The target was the glycine cleavage system H protein from Methylacidiphilum infernorum.

Target sequence: MNIPSDRLYTDTHEWVNVSGDVATVGITEHAQRELSDIVYIELPKVGERFNQKAVVGVVESVKAASDLYAPVSGEILAVNTQLVEQPSLINSNPYGEGWIFKMKMTNPDELSSLKDAEAYQELLQDKE

Starting antibody Fv, numbered sequentially along each chain: VH: EVQLVESGGGLVRPGRSLRLSCTVSGFPFRIPPISWVRQAPGKGLEWISFIDNKDRSDTKEYAASVKGRFTISRDDSKNIAYLQMNSLKTEDTAVYYCTRLAVMRYNGERTFIPAVWGQGTTVTVSS VL: DIQMTQSPSSLSASVGDRVTITCRTSQDINDFLAWYQQKPGKAPKLLIFDASTLKTGVPSRFSGSGSGTVFTLTISSLQPEDFAAYYCQQTYSTPLTFGQGTRLEIK

Here is the predicted structure of the unmutated complex.
Amino acid sequence: MNIPSDRLYTDTHEWVNVSGDVATVGITEHAQRELSDIVYIELPKVGERFNQKAVVGVVESVKAASDLYAPVSGEILAVNTQLVEQPSLINSNPYGEGWIFKMKMTNPDELSSLKDAEAYQELLQDKE
Amino acid sequence: EVQLVESGGGLVRPGRSLRLSCTVSGFPFRIPPISWVRQAPGKGLEWISFIDNKDRSDTKEYAASVKGRFTISRDDSKNIAYLQMNSLKTEDTAVYYCTRLAVMRYNGERTFIPAVWGQGTTVTVSS
Amino acid sequence: DIQMTQSPSSLSASVGDRVTITCRTSQDINDFLAWYQQKPGKAPKLLIFDASTLKTGVPSRFSGSGSGTVFTLTISSLQPEDFAAYYCQQTYSTPLTFGQGTRLEIK
């Protein structure tokens, strides 16, 4: 299972790639595999603010619907508009073209509560 | 990868009925929120009906111009949305588009954007 | 119902021109407004949503602005493929009403 080392992870299976004060967010390879084919997404609105762990959207698959959570507090800067027409990008390229939203972080200290790749891998292995 | 294909258009006399179908491709757990939009010859776009997904109790809305005459429905097992058009009038003559709605969330509210469009099916109501 | 009024109804312009189309709403819709392009015989295409957010793949010469009751679509340097009809639509509440359209023609 691919778990890139260049980003951080949440207990709810979001990945967070940080560049400056901007966090790019998507769901992990594990999450998309558990959901199966993704067919529908509810996206956050650009300019809206969220606290850490607030629901920002919904990902729906042929199998289930799952809430998306803000990994950090901040303001939505961008959403991936390709997902409106092609939500399956989340399945095929979860760490690249399957990114979902970007945030301007308002409290970067919250990053210390997130998991690195090794800690996230341990989280997944404990569930086996 | 999501595609919509409308069918069921044709020539029909006033007072008659016609049912349009919108087939949604793929393997959806359920059909996403769907709208019908029509365009009379040489005229602009008119939103006419909406149906939300199954988890939202299939909430339905209609434009005043069709309310009471048209019924939107869906069959998730077949991946088809329907527009049942009763008591057709000559002013219902139009190209009918099925649209898949993108859903955005703001302050706990959902807003809907016609993002993916079919190619349309033509309905002509003429005596 | 929220009424949507576009101006102008039609517009003649040349390749390379900058054009602006205005959409006015009968009530405050925040920034819940979409813009569509439609070429003859084809389905509309979404260009912009939430007043100013470009859909992926839309050329950057298209831009949107506004909030509340007045919104604009701007094409900064017209290309031959931009001669089409343009529609605004409020995405604030059902019924999701459209403007009456603006026909952009070659001069």

All structures and effects on binding were computed predictions, not measurements.

## Round 1

Against the starting design, heavy-chain R105D + light-chain T56Y likely lost on binding by a wide margin. R105, in CDR-H3, had formed a salt bridge with target E42, and T56 had hydrogen-bonded to target T81 and Q82. The variant had no reliable pose. Aspartate might repel E42, but neither substitution was tested alone.

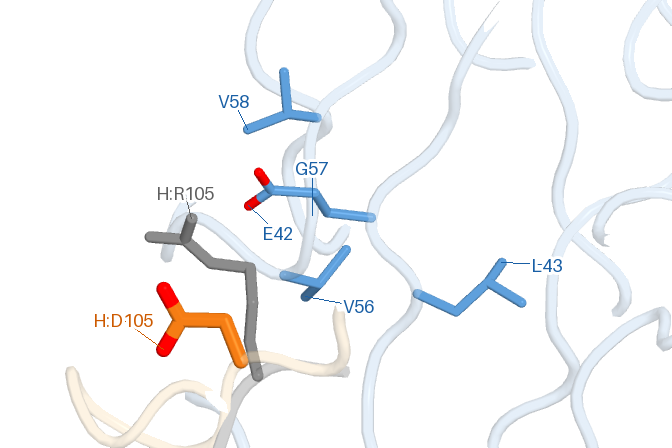
Heavy-chain R105D overlaid on the earlier pose, with the old side chain gray, the new one orange and target E42, L43 and G57 blue. Here and below, any dashes link polar atoms that lie close in one sampled model; the text counts only contacts that most of the models share.

## Round 2

Light-chain T53L + K55P severely compromised predicted affinity. In CDR-L2, T53 had only grazed the target, whereas K55 had lain against target E85 and paired with its charge. No dependable pose emerged, possibly because proline removed that pairing and constrained the loop.

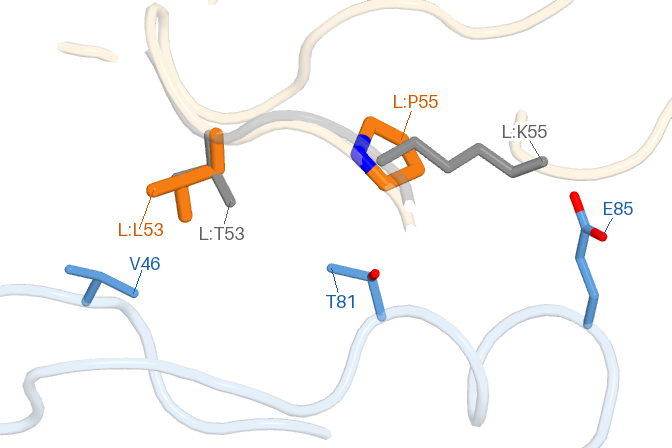
Light-chain T53L + K55P overlaid on the earlier pose, near target V46, T81 and E85.

## Round 3

With heavy-chain A102M, the binder was expected to bind more tightly, and this variant became the incumbent. Alanine had contacted target V84, while methionine also reached T81, plausibly covering more nonpolar surface on that helix. Heavy-chain V2 gained a backbone hydrogen bond with target E85, although light-chain packing on E85 and Q82 was lost.

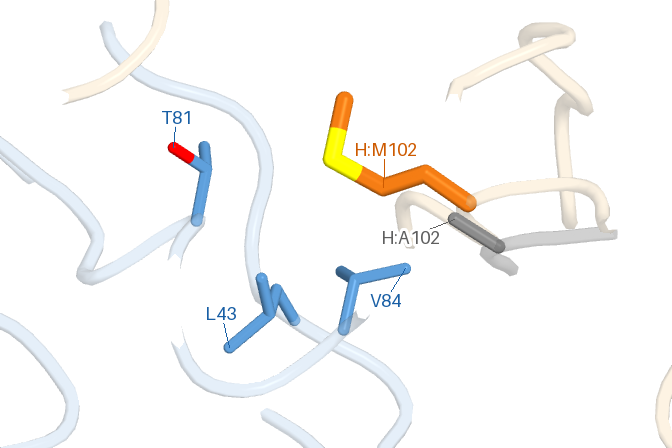
Heavy-chain A102M beside target L43, T81 and V84.

## Round 4

For heavy-chain R105L, the predicted verdict was severe impairment. Arginine had rested on target E42 and G57, formed a salt bridge with E42 and made backbone hydrogen bonds with L43 and K45. Leucine left the pose unresolved, suggesting that nonpolar bulk could not replace arginine's reach and charge.

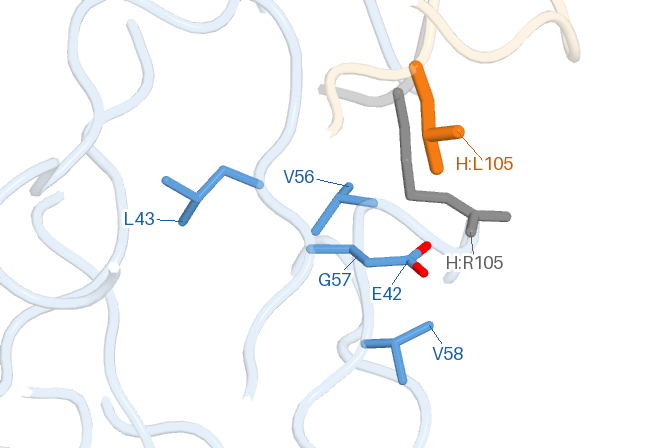
Heavy-chain R105L overlaid on the earlier pose, near target E42, L43 and G57.

## Round 5

Against the incumbent, heavy-chain F29L + T111V likely lost heavily on binding. F29, in CDR-H1, had touched target V62, and T111, in CDR-H3, had made no persistent contact. The variant could not be placed reliably, which these sparse contacts did not explain.

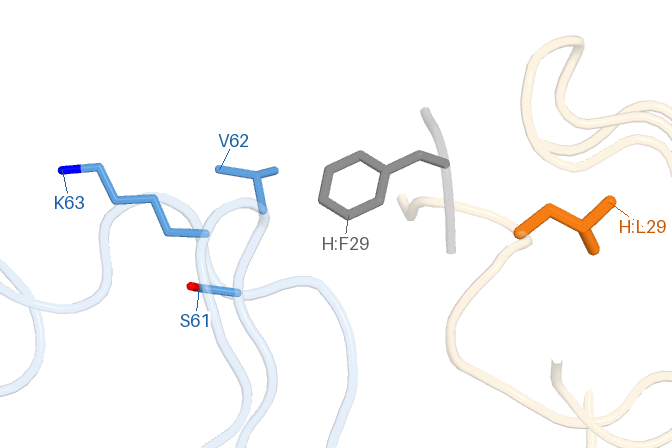
Heavy-chain F29L overlaid on the earlier pose, near target S61, V62 and K63.

## Round 6

Heavy-chain M104I greatly boosted predicted affinity and was carried forward. Packing at this position moved from target L43 to K45, and heavy-chain R56 lost its salt bridge with target E42. The contacts alone did not account for so large a gain. Isoleucine, being β-branched, may have steadied the extended CDR-H3 backbone that paired with the target strand.

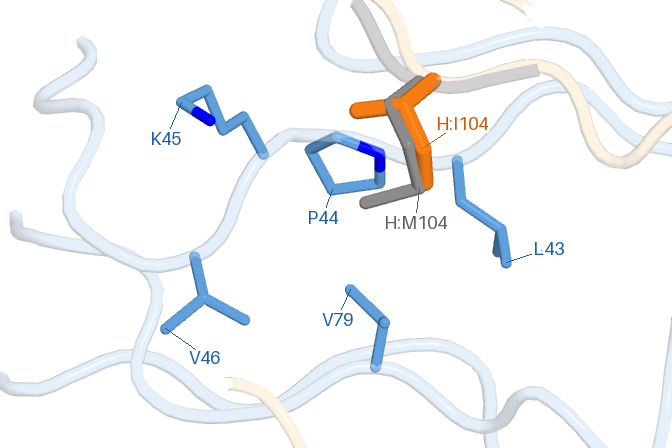
Heavy-chain M104I beside target L43, P44 and K45.

## Round 7

With heavy-chain N53R + D58G, the binder was expected to bind more tightly, and both CDR-H2 substitutions were kept. N53 had only brushed target Y40, but arginine lay against the ring and formed a salt bridge with target E60. Position 58 had no lasting contact in either form. Heavy-chain R56 regained its bridge to target E42 as R110 lost its own. Both substitutions made the loop more positive, which probably suited this acidic surface, though neither was isolated.

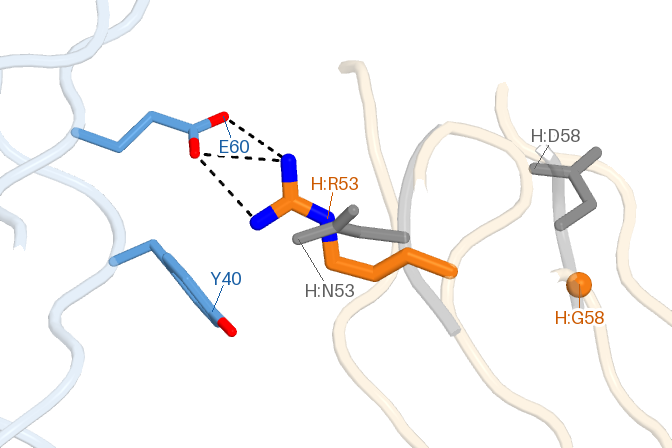
Heavy-chain N53R + D58G with target Y40 and E60.

## Round 8

For heavy-chain I104F + A115F, the predicted verdict was a large impairment. F104 spread beyond target K45 to L43, P44 and V79, and F115 settled on target T81, V84 and E85, where alanine had made little contact. However, heavy-chain V103 lost its packing on target Y40, and R105 lost its G57 contact and its backbone bond with K45. The added bulk may have pried CDR-H3 from the strand.

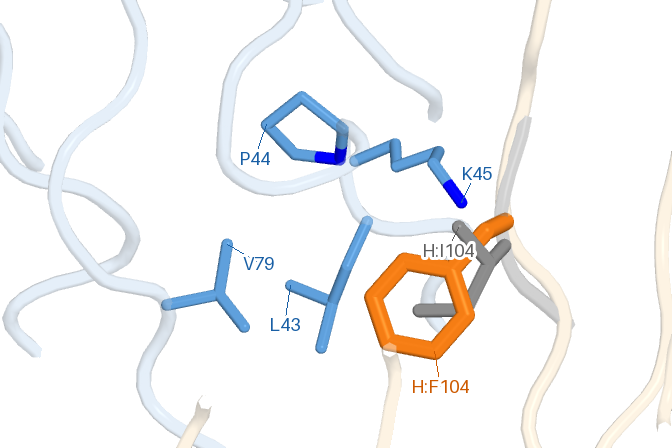
Heavy-chain I104F beside target L43, P44, K45 and V79.

## Round 9

Against the incumbent, heavy-chain I104K + R105K likely lost by a wide margin on binding. No credible pose remained. K104 put a positive charge where isoleucine had rested on target K45, and K105 kept its charge but lacked the guanidinium group that had paired with target E42. Either could have been responsible.

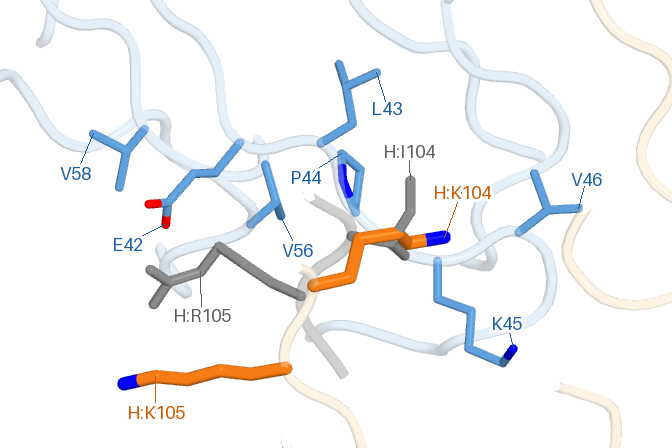
Heavy-chain I104K + R105K overlaid on the earlier pose, near target E42, L43 and K45.

## Round 10

Heavy-chain P33M + M102L sharply compromised predicted affinity. L102 retained target V84 but no longer reached T81. M33 lost proline's faint contact with target Y40, and neighboring P32 also left that ring. Leucine's shorter reach, an altered CDR-H1 shape or both may have contributed.

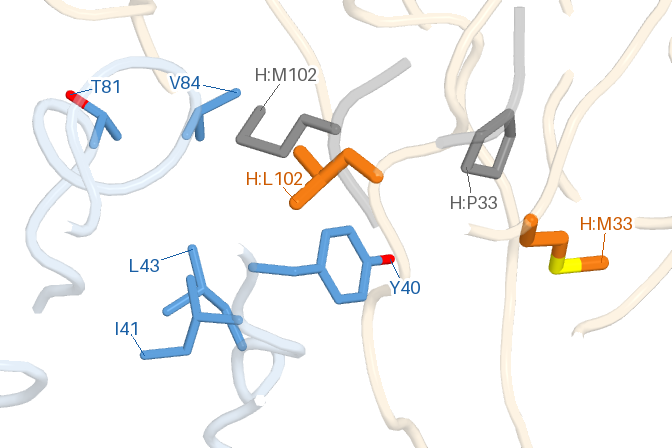
Heavy-chain P33M + M102L with target Y40, T81 and V84.

## Round 11

With light-chain T53N + K55Y, the binder was expected to bind more tightly, and this variant became the incumbent. Position 53 stayed against target V46. Tyrosine exchanged lysine's salt bridge with target E85 for a hydrogen bond and packed against T81 and E85. Heavy-chain I104 also gained contact with target L43, while light-chain T56 traded some hydrogen bonding for packing on T81. A ring with a polar tip plausibly suited this partly nonpolar helix, although K55Y was not tested alone.

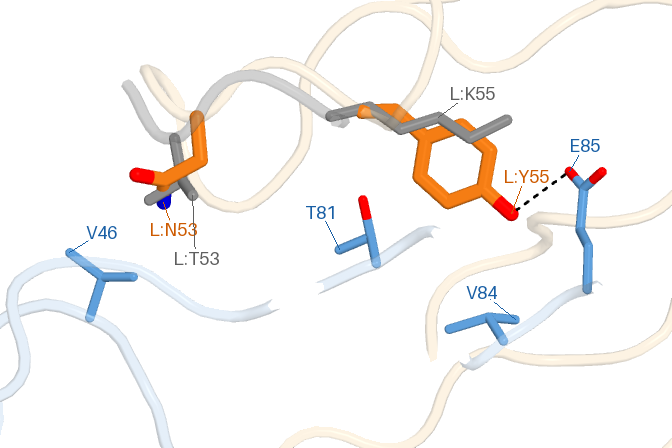
Light-chain T53N + K55Y with target V46, T81 and E85.

## Round 12

For heavy-chain R100M + R105A, the predicted verdict was severe impairment. R100 had hydrogen-bonded to the backbone of target V84, and R105 had held the strand around E42. The binder shifted, leaving M100 barely in reach of target S5 and the A105 backbone bonded to Q121 and Q125. Removing these polar anchors together apparently released the original site.

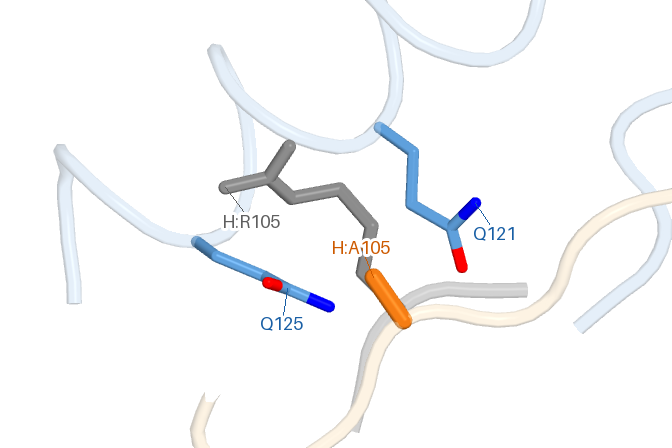
Heavy-chain R105A near target Q121 and Q125, with the earlier binder overlaid on the new pose.

## Round 13

Against the incumbent, light-chain N53P likely tied on binding and was not adopted. Proline lay against target V46 as asparagine had, suggesting that this contact did not need a polar side chain.

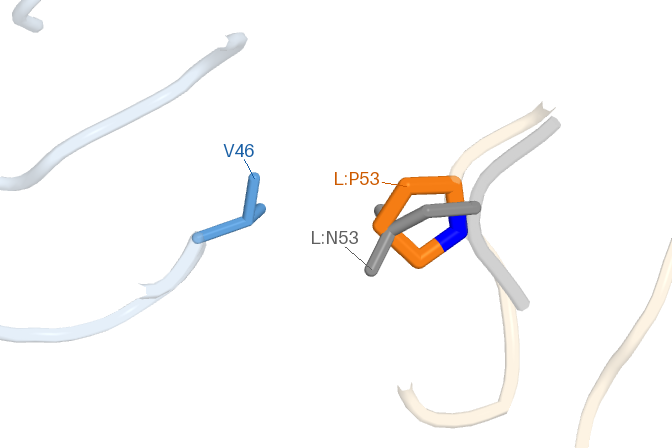
Light-chain N53P beside target V46.

## Round 14

Heavy-chain F27M largely spared predicted affinity, and the incumbent stood. Methionine only skimmed target V39, on which phenylalanine had rested, while heavy-chain R56 gained a salt bridge with target E60. The ring's contact appeared minor or readily offset.

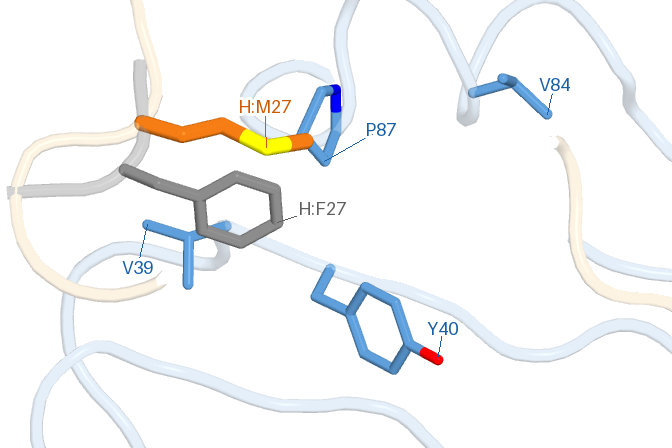
Heavy-chain F27M beside target V39 and Y40.

## Round 15

With heavy-chain A115H + light-chain F32L, the binder was expected to bind less tightly. H115 packed against target V84, but heavy-chain M102 lost target T81, and V2 lost its backbone bond with E85. L32 kept little of phenylalanine's contact with target K45. Crowding at the helix and loss of aromatic cover over the lysine were both plausible causes.

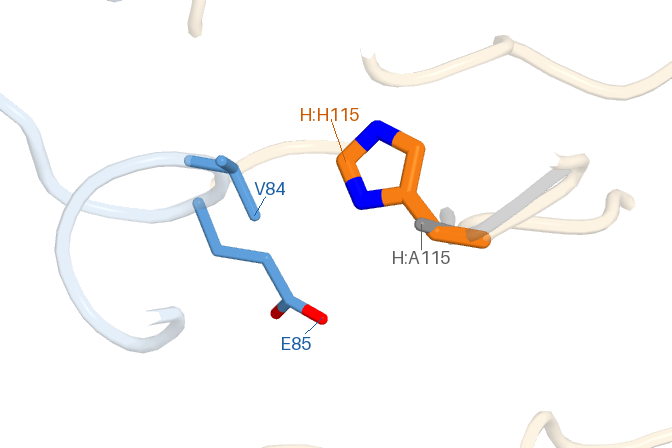
Heavy-chain A115H beside target V84 and E85.

## Round 16

For heavy-chain F27I + P33S, the predicted verdict was little change, and the incumbent was retained. I27 made only slight contact with target V39, and S33 lost proline's marginal contact with Y40. CDR-H1 seemed to compensate: P28 and I31 met target V39, and I31 met Y40, as P32 left Y40 and R30 stopped packing on E60.

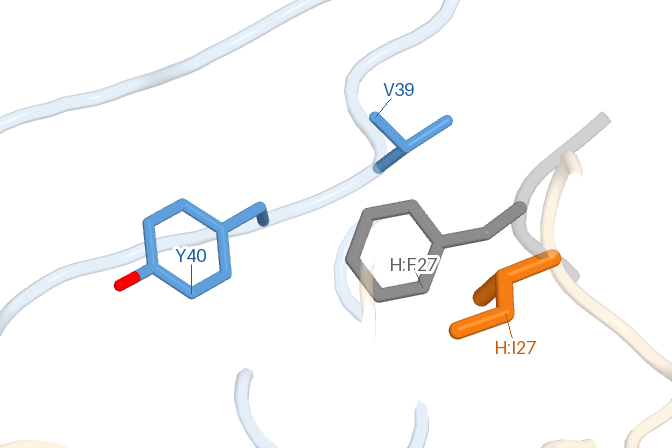
Heavy-chain F27I beside target V39 and Y40.

## Round 17

Against the incumbent, heavy-chain F29L + R56S likely tied on binding and was not kept. A faint contact with target V62 and the R56 salt bridge with target E42 disappeared, as did heavy-chain R30's contacts with target E60. New packing by heavy-chain P28 and I31 on target V39, Y40 and E60 may have compensated. Tolerance of F29L here cast suspicion on T111V in round 5, although the backgrounds differed.

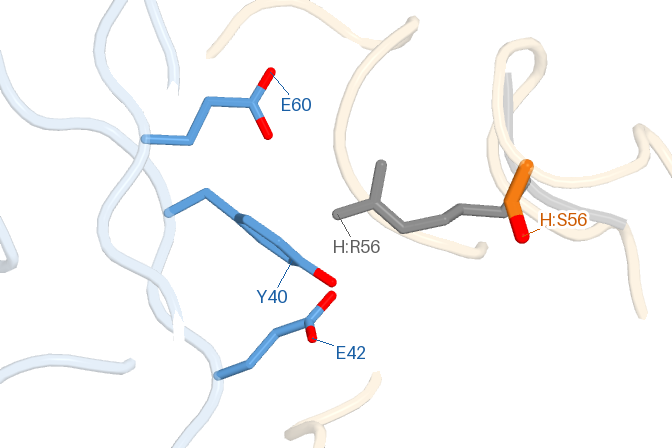
Heavy-chain R56S with target Y40, E42 and E60.

## Design and target preferences

The best design came from round 11 and carried heavy-chain N53R, D58G, A102M and M104I with light-chain T53N and K55Y. It had a confidently modelled interface and was predicted to bind far better than the starting design.

Final sequence: VH: EVQLVESGGGLVRPGRSLRLSCTVSGFPFRIPPISWVRQAPGKGLEWISFIDRKDRSGTKEYAASVKGRFTISRDDSKNIAYLQMNSLKTEDTAVYYCTRLMVIRYNGERTFIPAVWGQGTTVTVSS VL: DIQMTQSPSSLSASVGDRVTITCRTSQDINDFLAWYQQKPGKAPKLLIFDASNLYTGVPSRFSGSGSGTVFTLTISSLQPEDFAAYYCQQTYSTPLTFGQGTRLEIK

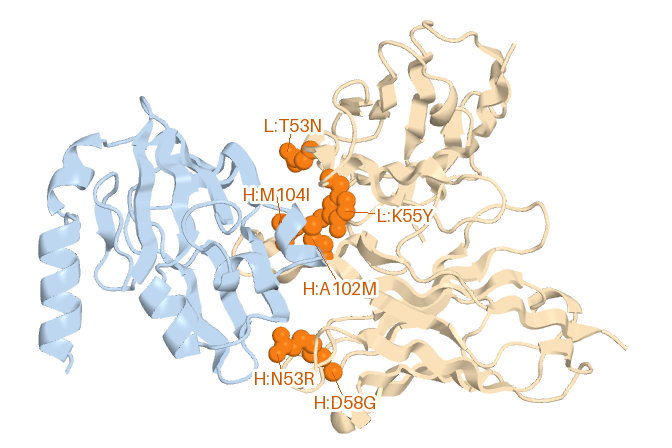
The final complex, with the target pale blue, the binder pale orange and the substituted side chains as orange spheres.

The predictions favored a CDR-H3 backbone paired with target L43 and K45, with arginine at heavy-chain 105 facing target E42. Every variant lacking that arginine fared far worse, though only leucine was tested alone. Single substitutions supported isoleucine at heavy-chain 104, against target L43 and K45, and the long, flexible methionine at 102, against target T81 and V84.

Paired substitutions suggested arginine at heavy-chain 53 for target Y40 and E60, and tyrosine at light-chain 55 for target T81 and E85. Heavy-chain 27, 29 and 56 and light-chain 53 tolerated some changes. On similarly paired evidence, the predictions disfavored phenylalanine or lysine at heavy-chain 104, bulky rings at heavy-chain 115, proline at light-chain 55 and loss of the ring at light-chain 32. Added contacts appeared to be of little use when they disturbed CDR-H3's hold on the target strand.